Target, pilus assembly protein PilZ from Mesoaciditogaceae: MAYFFEEVDINHIKPGLPLKIEVSSTNEFSGGEFKSTVDDIQGDLLKAGMPSLKGRFVPIPIGMMARISAVDQSSVYVFYASVLSNGEENGMTVTTFKLRSTIRRVQRRRFLRFEFIMNGTLKVAGTDQVYDFMTKDISAGGLRILMKANVDPGQIVLVTLDIDENLKLHDQQSQIVRKNDVESSELSEYGLTFLNMTSSFEDRMTRFVFKLELKSRGGKDD

Starting binder, a nanobody (VHH): EVQLVESGGGLVQAGGSLRLSCAASGFFVSVNITTWYRQAPGKEREWVAAIIIIDRIAYADSVKGRFTISRDNSKNTVYLQMNSLKPEDTAVYYCNVAEEFAFGDYISYWGQGTQVTVSS

Folding the sequences together gives this model.
């Protein structure tokens, strides 16, 4: 699937924007998704509040690569940066990142996820293995599902799911991109992304997710 | 720009070894899922091995014990070491990266492929 994005300069990353910072685990550091806020931008340097996980500040090791998302009202900005330093500036703990990629901007609405409960099936590509699943949520580009299976991240699956009367998937090529065990359950939670979507299909998915967004607001407030 | 370039394919006798490389630019393999696929003539694309952002590794049953996926973050490159090659391993091998762009949404990128031919 192709997303429409544009490359932008670092000046779009304004102080005060919330940050999601994703770092892989190593033998010496437990990675994960960390939260921070943009403090300042100086050239290709991003200064942020020291990243936190579950309310605790965590000094991410110098030299580690992070995938960083900054979110404003209309856009998500995605880029890569490495940790240059952890320290204190003006009494505040700060992590400085050095930009290592271009910055890609995508419309925020394309990544909204909404609760969506529906039964479907998937087939692991190249095998006869078929599994039943139940969805947990949906976005324009993918699903989060529960199923009793032992499928690995990276595998291609063919998804059959009736999303709406006018939006039916049959053997939709998709890729498993995340697997989490569910405590006290034989089920596992999987994230999957749709592959090879046409522009028409992407538009229909986006409109369907918009319909869910309007429904979730109940029409009561803005 | 985002690119994946496979290399290291070639002709090898059964029982031999090859190491495939997938060099990435425009994103970093250390924080994304990289998967090797292969496609033999007249067959559907088959996944082979995957390495994910938390260093979990998975292999297709047909290659377990013979193939090893690894990653060199300093070179932004993922490797597939293929040992004890069999004629049925003959295929074009493709590198695929699934990049998380936002919460739970991923973009897939594919390389052009590298041919592996195993003669008996």
């Amino acid at each position: 699937m192709a997303y429409f994005f544009e490359e932008v300069d670092i000046n779009h990353i304004k102080p005060g924007l919330p940050l999601k910072i994703e770092v892989s685990s190593t033998n010496e550091f437990s990675g994960g998704e960390f939260k921070s806020t943009v403090d300042d931008i100086q050239g290709d340097l991003l200064k942020a509040g020291m990243p936190s996980l579950k309310g605790r500040f965590v000094p991410i090791p110098i030299g580690m690569m992070a995938r960083i998302s900054a979110v404003d009202q209309s856009s998500v900005y995605v880029f890569y940066a490495s940790v240059l330093s952890n320290g204190e500036e003006n009494g505040m703990t700060v992590t400085t990142f050095k930009l290592r990629s271009t910055i890609r901007r995508v419309q925020r609405r394309r990544f909204l996820r909404f609760e969506f409960i529906m039964n479907g099936t998937l087939k692991v590509a190249g095998t006869d293995q078929v599994y039943d699943f139940m969805t947990k949520d949906i976005s324009a580009g993918g699903l989060r599902i529960l199923m009793k299976a032992n499928v690995d991240p990276g595998q291609i699956v063919l998804v059959t799911l009736d999303i709406d009367e006018n939006l039916k998937l049959h053997d939709q090529q998709s890729q498993i991109v995340r697997k989490n065990d569910v405590e006290s359950s034989e089920l596992s939670e999987y994230g999957l992304t749709f592959l090879n979507m046409t522009s028409s299909f992407e538009d229909r998915m986006t409109r369907f997710v918009f319909k869910l967004e309007l429904k979730s607001r109940g029409g009561k407030d803005d | 720009e985002v690119q994946l370039v496979e290399s290291g394919g070639g002709l090898v006798q059964a029982g031999g070894s090859l190491r495939l490389s997938c060099a990435a630019s425009g994103f970093f393999v250390s924080v994304n899922i990289t998967t090797w696929y292969r496609q033999a003539p007249g067959k559907e694309r088959e996944w082979v091995a995957a390495i994910i952002i938390i260093d979990r590794i998975a292999y297709a049953d047909s290659v377990k014990g013979r193939f090893t996926i690894s990653r060199d973050n300093s070179k932004n490159t993922v490797y597939l070491q293929m040992n004890s090659l069999k004629p049925e391993d003959t295929a074009v091998y493709y590198c695929n990266v699934a990049e998380e762009f936002a919460f739970g949404d991923y973009i897939s990128y594919w390389g052009q492929g590298t041919q592996v031919t195993v003669s008996s």

Residues are numbered sequentially along each chain, not by an antibody scheme. Every structure and binding effect described here was predicted computationally, not measured.

The site was made largely of target strands and had two main regions. Binder CDR1 lay against the first, around target M65, R67 and Y80. The end of CDR1, CDR2 and nearby framework residues met the second, around target D152 to I156 and V177. CDR3 reached both, and also met a hydrophobic patch around target F5, V106 and F111. Each variant was made from the incumbent, the best design up to that point.

## Variant 1: Y106I

Y106I, in CDR3, ranked worse than the starting design and was dropped. The tyrosine had rested against target V177 and T193, with a hydrogen bond to R178 and a backbone hydrogen bond to T193. The variant could not be placed reliably on the target, so its contacts were unknown. Isoleucine is hydrophobic but short and branched, and probably could not cover the same surface as the ring.

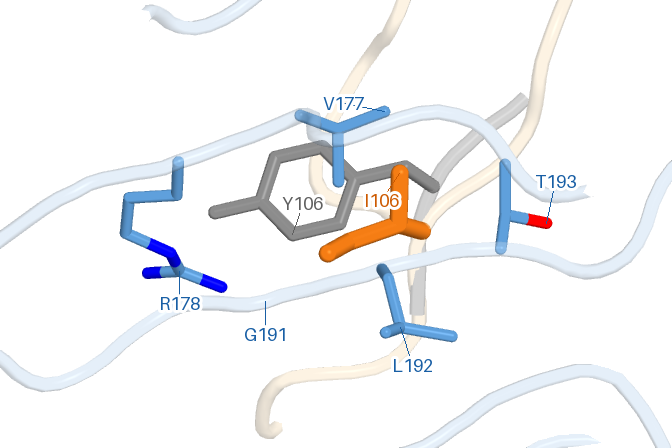
Y106I beside target V177, R178 and T193, with the old side chain in gray, the new one in orange and target residues in blue. In every panel, a dashed line is a polar contact in that particular model; some don't hold up in repeat predictions, and the text doesn't count them.

## Variant 2: Y109E

Predicted binding was essentially unchanged by the CDR3 mutation Y109E, and the incumbent stayed. The tyrosine's hydrogen bond to target R104 gave way to one from glutamate to target Y3. Elsewhere, binder V31 and N32 lost their hydrogen bonds to target R67, and binder E100 lost its salt bridge to target K20. Either these polar contacts were worth little or the new bond offset their loss.

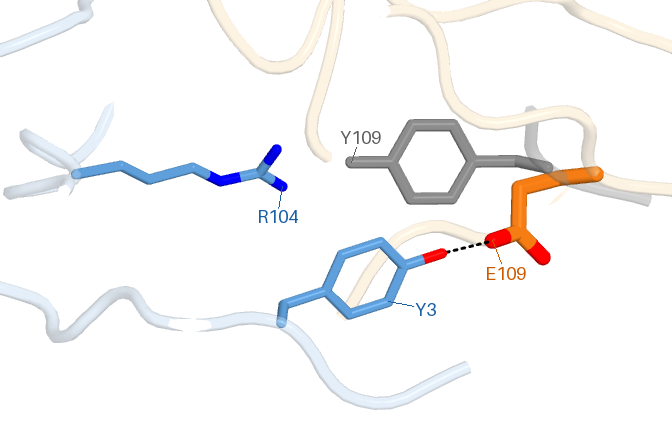
Y109E with target Y3 and R104.

## Variant 3: Y109S

Y109S ranked about level with the incumbent and was not kept. The small serine gave up the hydrogen bond to target R104 and found no lasting partner. Taken with the glutamate result, this suggested that neither the ring nor its hydrogen bond contributed much at this end of CDR3.

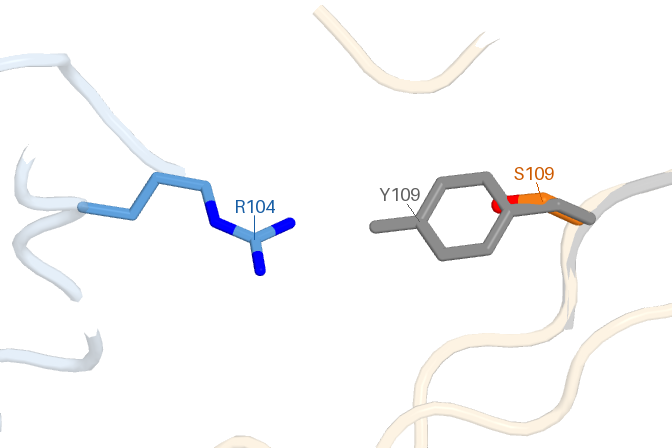
Y109S with target R104.

## Variant 4: F101P

F101P, in CDR3, was predicted to impair binding severely and was discarded. The phenylalanine had nestled among target F5, V78, R104, V106 and F111, a mostly nonpolar setting well suited to an aromatic ring. No dependable model of the proline complex emerged. Proline would fill much less of that space, and its constrained backbone may also have distorted the loop.

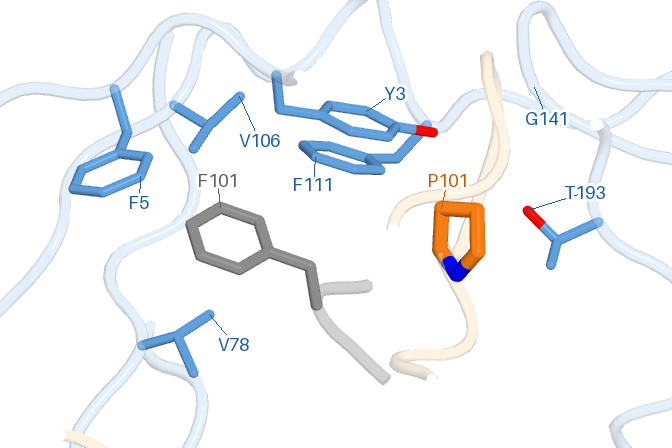
F101P, overlaid on the earlier design's pose, among target F5, V78, V106 and F111.

## Variant 5: N32R

The CDR1 mutation N32R underperformed the incumbent in silico. The asparagine had formed hydrogen bonds with target R67 and Y80, whereas the variant's position on the target was uncertain. Arginine is much longer and would bring a positive charge next to target R67, so crowding and repulsion were both plausible causes. Asparagine was retained.

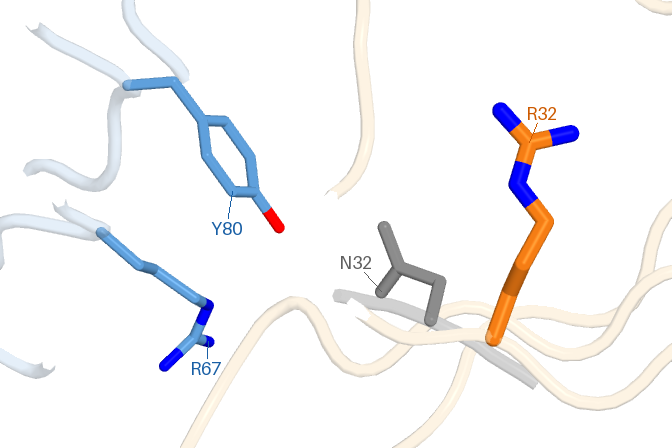
N32R next to target R67 and Y80.

## Variant 6: F101K

F101K ranked far lower than the incumbent and was set aside. It removed the CDR3 ring from the patch around target F5, V106 and F111, and the resulting complex was too uncertain to read. Lysine has the reach that proline lacks, but burying its charge among nonpolar groups and near target R104 would probably be costly. Both results pointed to a need for hydrophobic bulk here.

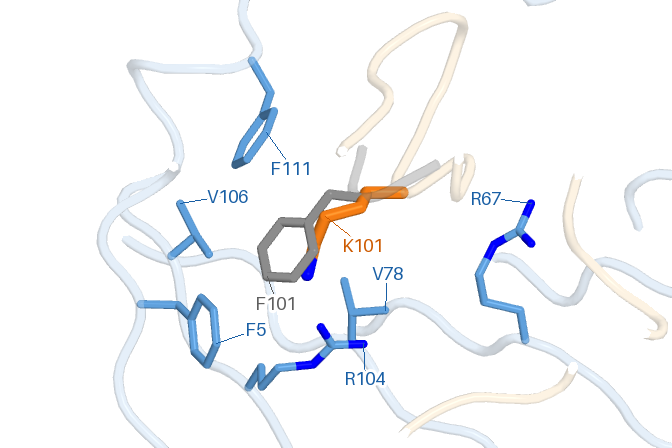
F101K, overlaid on the earlier design's pose, with target F5, V78, R104, V106 and F111.

## Variant 7: Y106W

With Y106W in CDR3, predicted binding stayed about the same, so the tyrosine remained. Tryptophan preserved the packing against target V177 and T193 and the backbone hydrogen bond to T193. It lay against target R178 instead of hydrogen bonding to it, and binder A102 picked up a contact with target V76. A broad aromatic face seemed to matter more than the tyrosine hydroxyl.

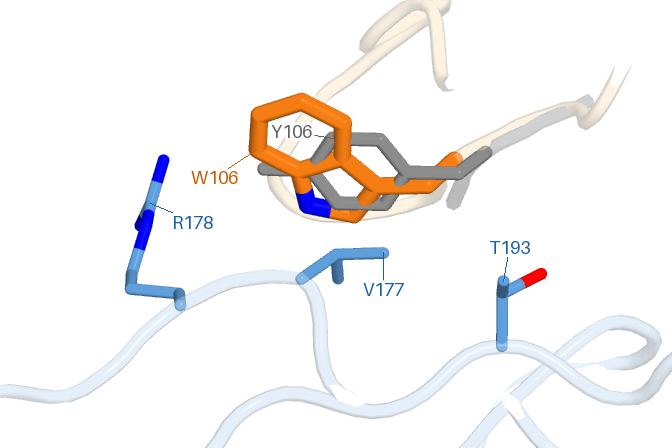
Y106W against target V177, R178 and T193.

## Variant 8: T35Q

Predicted binding was reduced by T35Q, at the end of CDR1, and the mutation was not adopted. The threonine had sat against target G154, where the absence of a side chain allows a close approach to the backbone. The variant gave no trustworthy binding geometry. The longer glutamine may simply not have fitted.

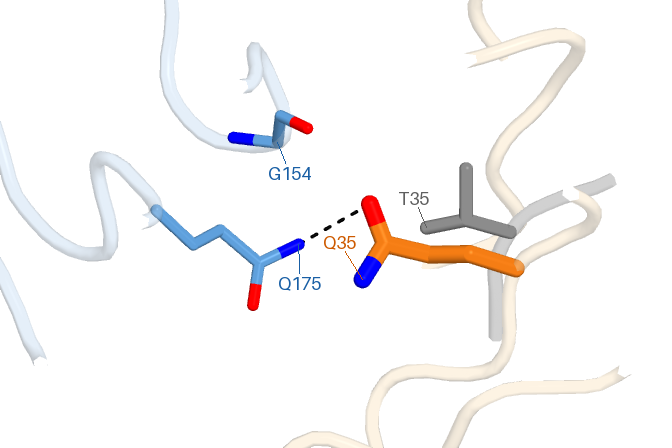
T35Q near target G154 and Q175.

## Variant 9: E100I

E100I, in CDR3, ranked lower, leaving the incumbent in place. The glutamate had made salt bridges with target K20, R67 and R178 and a backbone hydrogen bond to R67, though it also lay near the acidic target residues E22 and E33. The isoleucine's contacts could not be established. Any relief from repulsion was presumably outweighed by putting a nonpolar group in such charged surroundings.

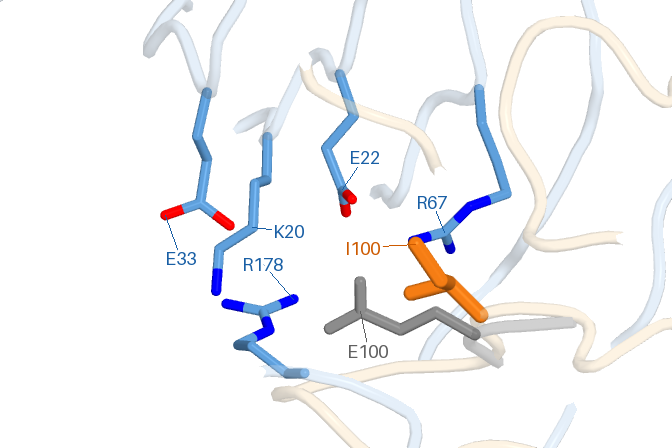
E100I amid target K20, E22, E33, R67 and R178.

## Variant 10: I107T

I107T made no appreciable difference to the ranking and was not carried forward. Threonine, branched like isoleucine but more polar, maintained this CDR3 position's contact with target Y3. Binder framework residue E44 gained a hydrogen bond to the backbone of target G126, while binder Y106 lost its bond to target R178. The position did not appear to need a fully nonpolar side chain.

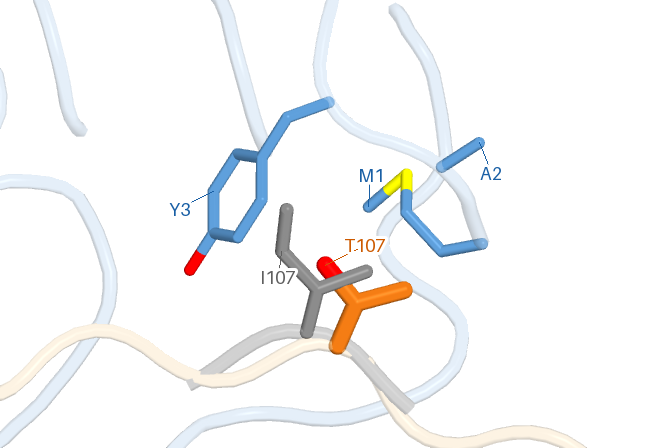
I107T beside target M1, A2 and Y3.

## Variant 11: N32W

N32W was predicted to impair binding and was rejected. Tryptophan replaced the small CDR1 amide that had bonded to target R67 and Y80, and the modelling did not settle on a convincing complex. Since both a charged and a neutral large residue had fared worse here, limited room was the simplest shared explanation.

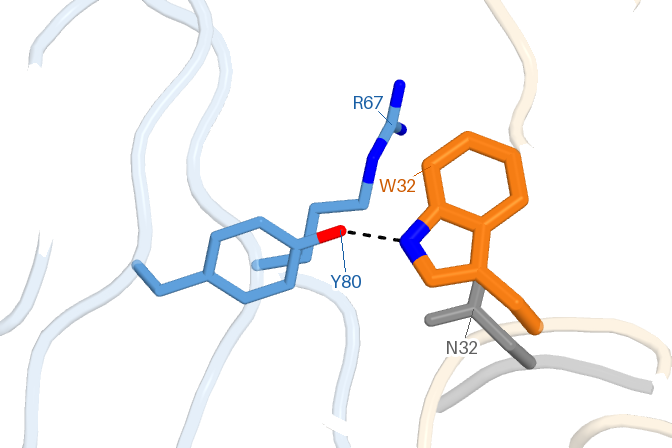
N32W with target R67 and Y80.

## Variant 12: R56D

In CDR2, R56D ranked worse than the incumbent, which was still the starting design. The arginine had only grazed target K179, and the aspartate variant could not be positioned with any certainty. The contacts did not explain the result, since an acid near a lysine would ordinarily look favorable.

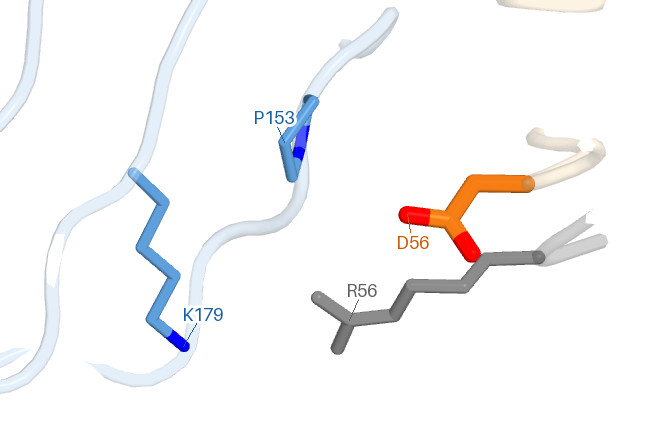
R56D near target P153 and K179.

## Variant 13: V31F

The CDR1 mutation V31F outperformed the starting design in silico by a wide margin and became the incumbent. Valine had touched target R67 and Y80 and made a backbone hydrogen bond to R67. Phenylalanine kept all of this and extended to target E22, M65 and A66. The ring probably covered strand surface that valine had been too small to reach.

Binder E44 also gained a hydrogen bond to the backbone of target G126. Meanwhile, binder N32 lost its bond to target Y80, and binder E100 lost its salt bridges to target K20 and R178. The added packing appeared to be worth considerably more than those polar contacts.

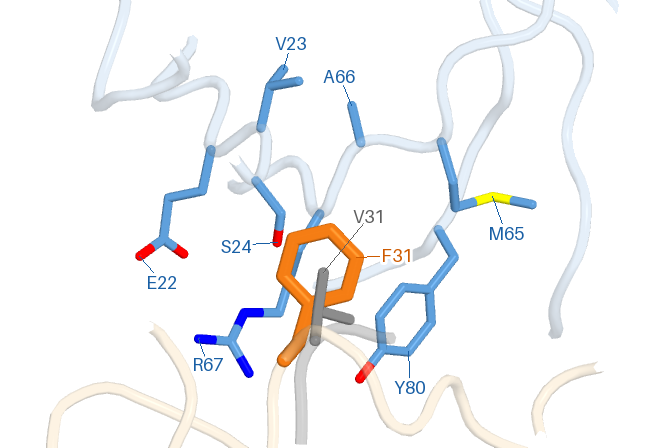
V31F among target E22, M65, A66, R67 and Y80.

## Variant 14: Y106S

Made on the V31F incumbent, Y106S ranked far worse and was dropped. The CDR3 tyrosine had lain against target V177 and T193, which serine scarcely reached. Hydrogen bonds from binder S30, F31 and E44 to target S24, R67 and G126, respectively, also disappeared.

Some contacts were gained: binder E100 formed a salt bridge with target R178, binder F101 met target V78, and binder D105 bonded to target S139. These did not make up the loss. The spread of changes suggested that the ring at binder position 106 helped seat the whole nanobody.

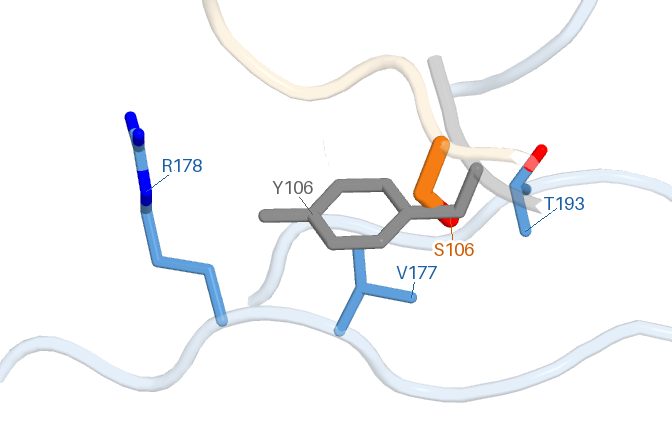
Y106S with target V177, R178 and T193.

## Variant 15: D105N

D105N, in CDR3, was predicted to improve binding and joined V31F in the incumbent. In the starting design, the aspartate had formed a salt bridge with target R113, but in the V31F design it only brushed target R110, F111 and S139. Asparagine made similarly faint contact with R110 and F111, so the contacts did not account for the gain. One possibility was that a neutral amide cost less to shield from water than a charge without a firm partner.

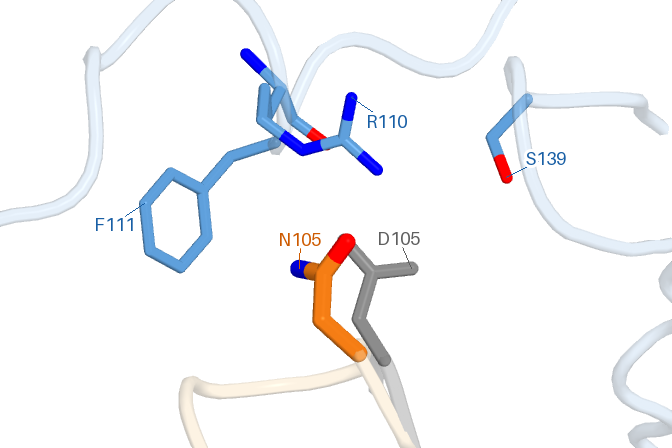
D105N near target R110, F111 and S139.

## Variant 16: F101I

F101I ranked on a par with the incumbent carrying V31F and D105N, and was not taken up. In that design, the CDR3 phenylalanine contacted target F4, F5 and V106, while isoleucine settled against target F5 and R104. Set beside proline and lysine, this suggested that the patch needed a sizeable hydrophobic group but not necessarily a ring, although those variants had been made on the starting design.

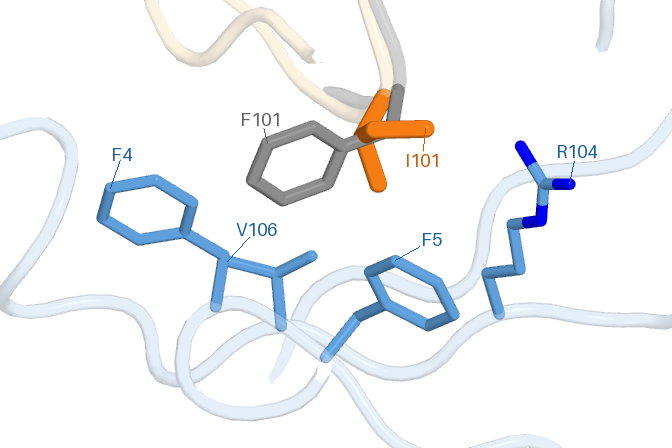
F101I with target F4, F5, R104 and V106.

## The resulting design

The best design overall carried V31F and D105N. It ranked far better than the start, and its interface was predicted with confidence.

Final binder: EVQLVESGGGLVQAGGSLRLSCAASGFFVSFNITTWYRQAPGKEREWVAAIIIIDRIAYADSVKGRFTISRDNSKNTVYLQMNSLKPEDTAVYYCNVAEEFAFGNYISYWGQGTQVTVSS

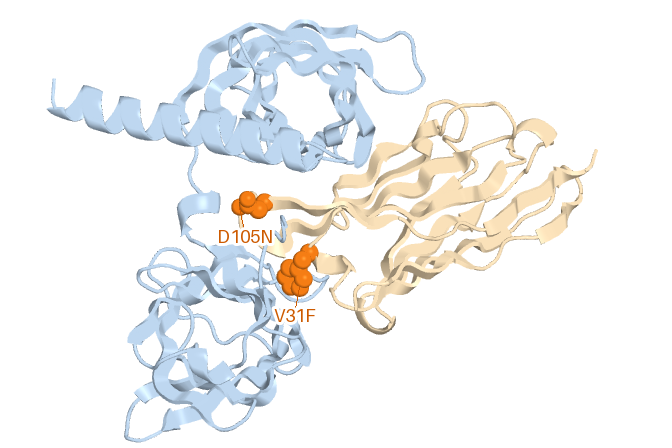
The whole final complex, with the target in pale blue, the binder in pale orange and the V31F and D105N side chains as orange spheres.

## What this target wants from a binder

The predictions favored an interface carried by hydrophobic packing at binder positions 31, 101 and 106. Position 31 did much better with phenylalanine than with valine against the strand surface around target M65, R67 and Y80. Position 101 accepted phenylalanine or isoleucine beside target F5. Position 106 called for an aromatic ring, tyrosine or tryptophan, over target V177 and T193.

Around these anchors, the models preferred compact polar residues at binder positions 32 and 35, glutamate at 100 facing target R67, and asparagine over aspartate at 105. Binder positions 107 and 109 tolerated the polar replacements tried, without benefit.

The changes to avoid in the binder, by these predictions, were above all proline or lysine at 101 and serine at 106. Isoleucine at 100 or 106, bulky residues at 32, glutamine at 35 and, for unclear reasons, aspartate at 56 were also disfavored. Several hydrogen bonds and salt bridges could be lost with no net predicted cost, whereas giving up hydrophobic bulk at 101 or the ring at 106 was consistently penalized.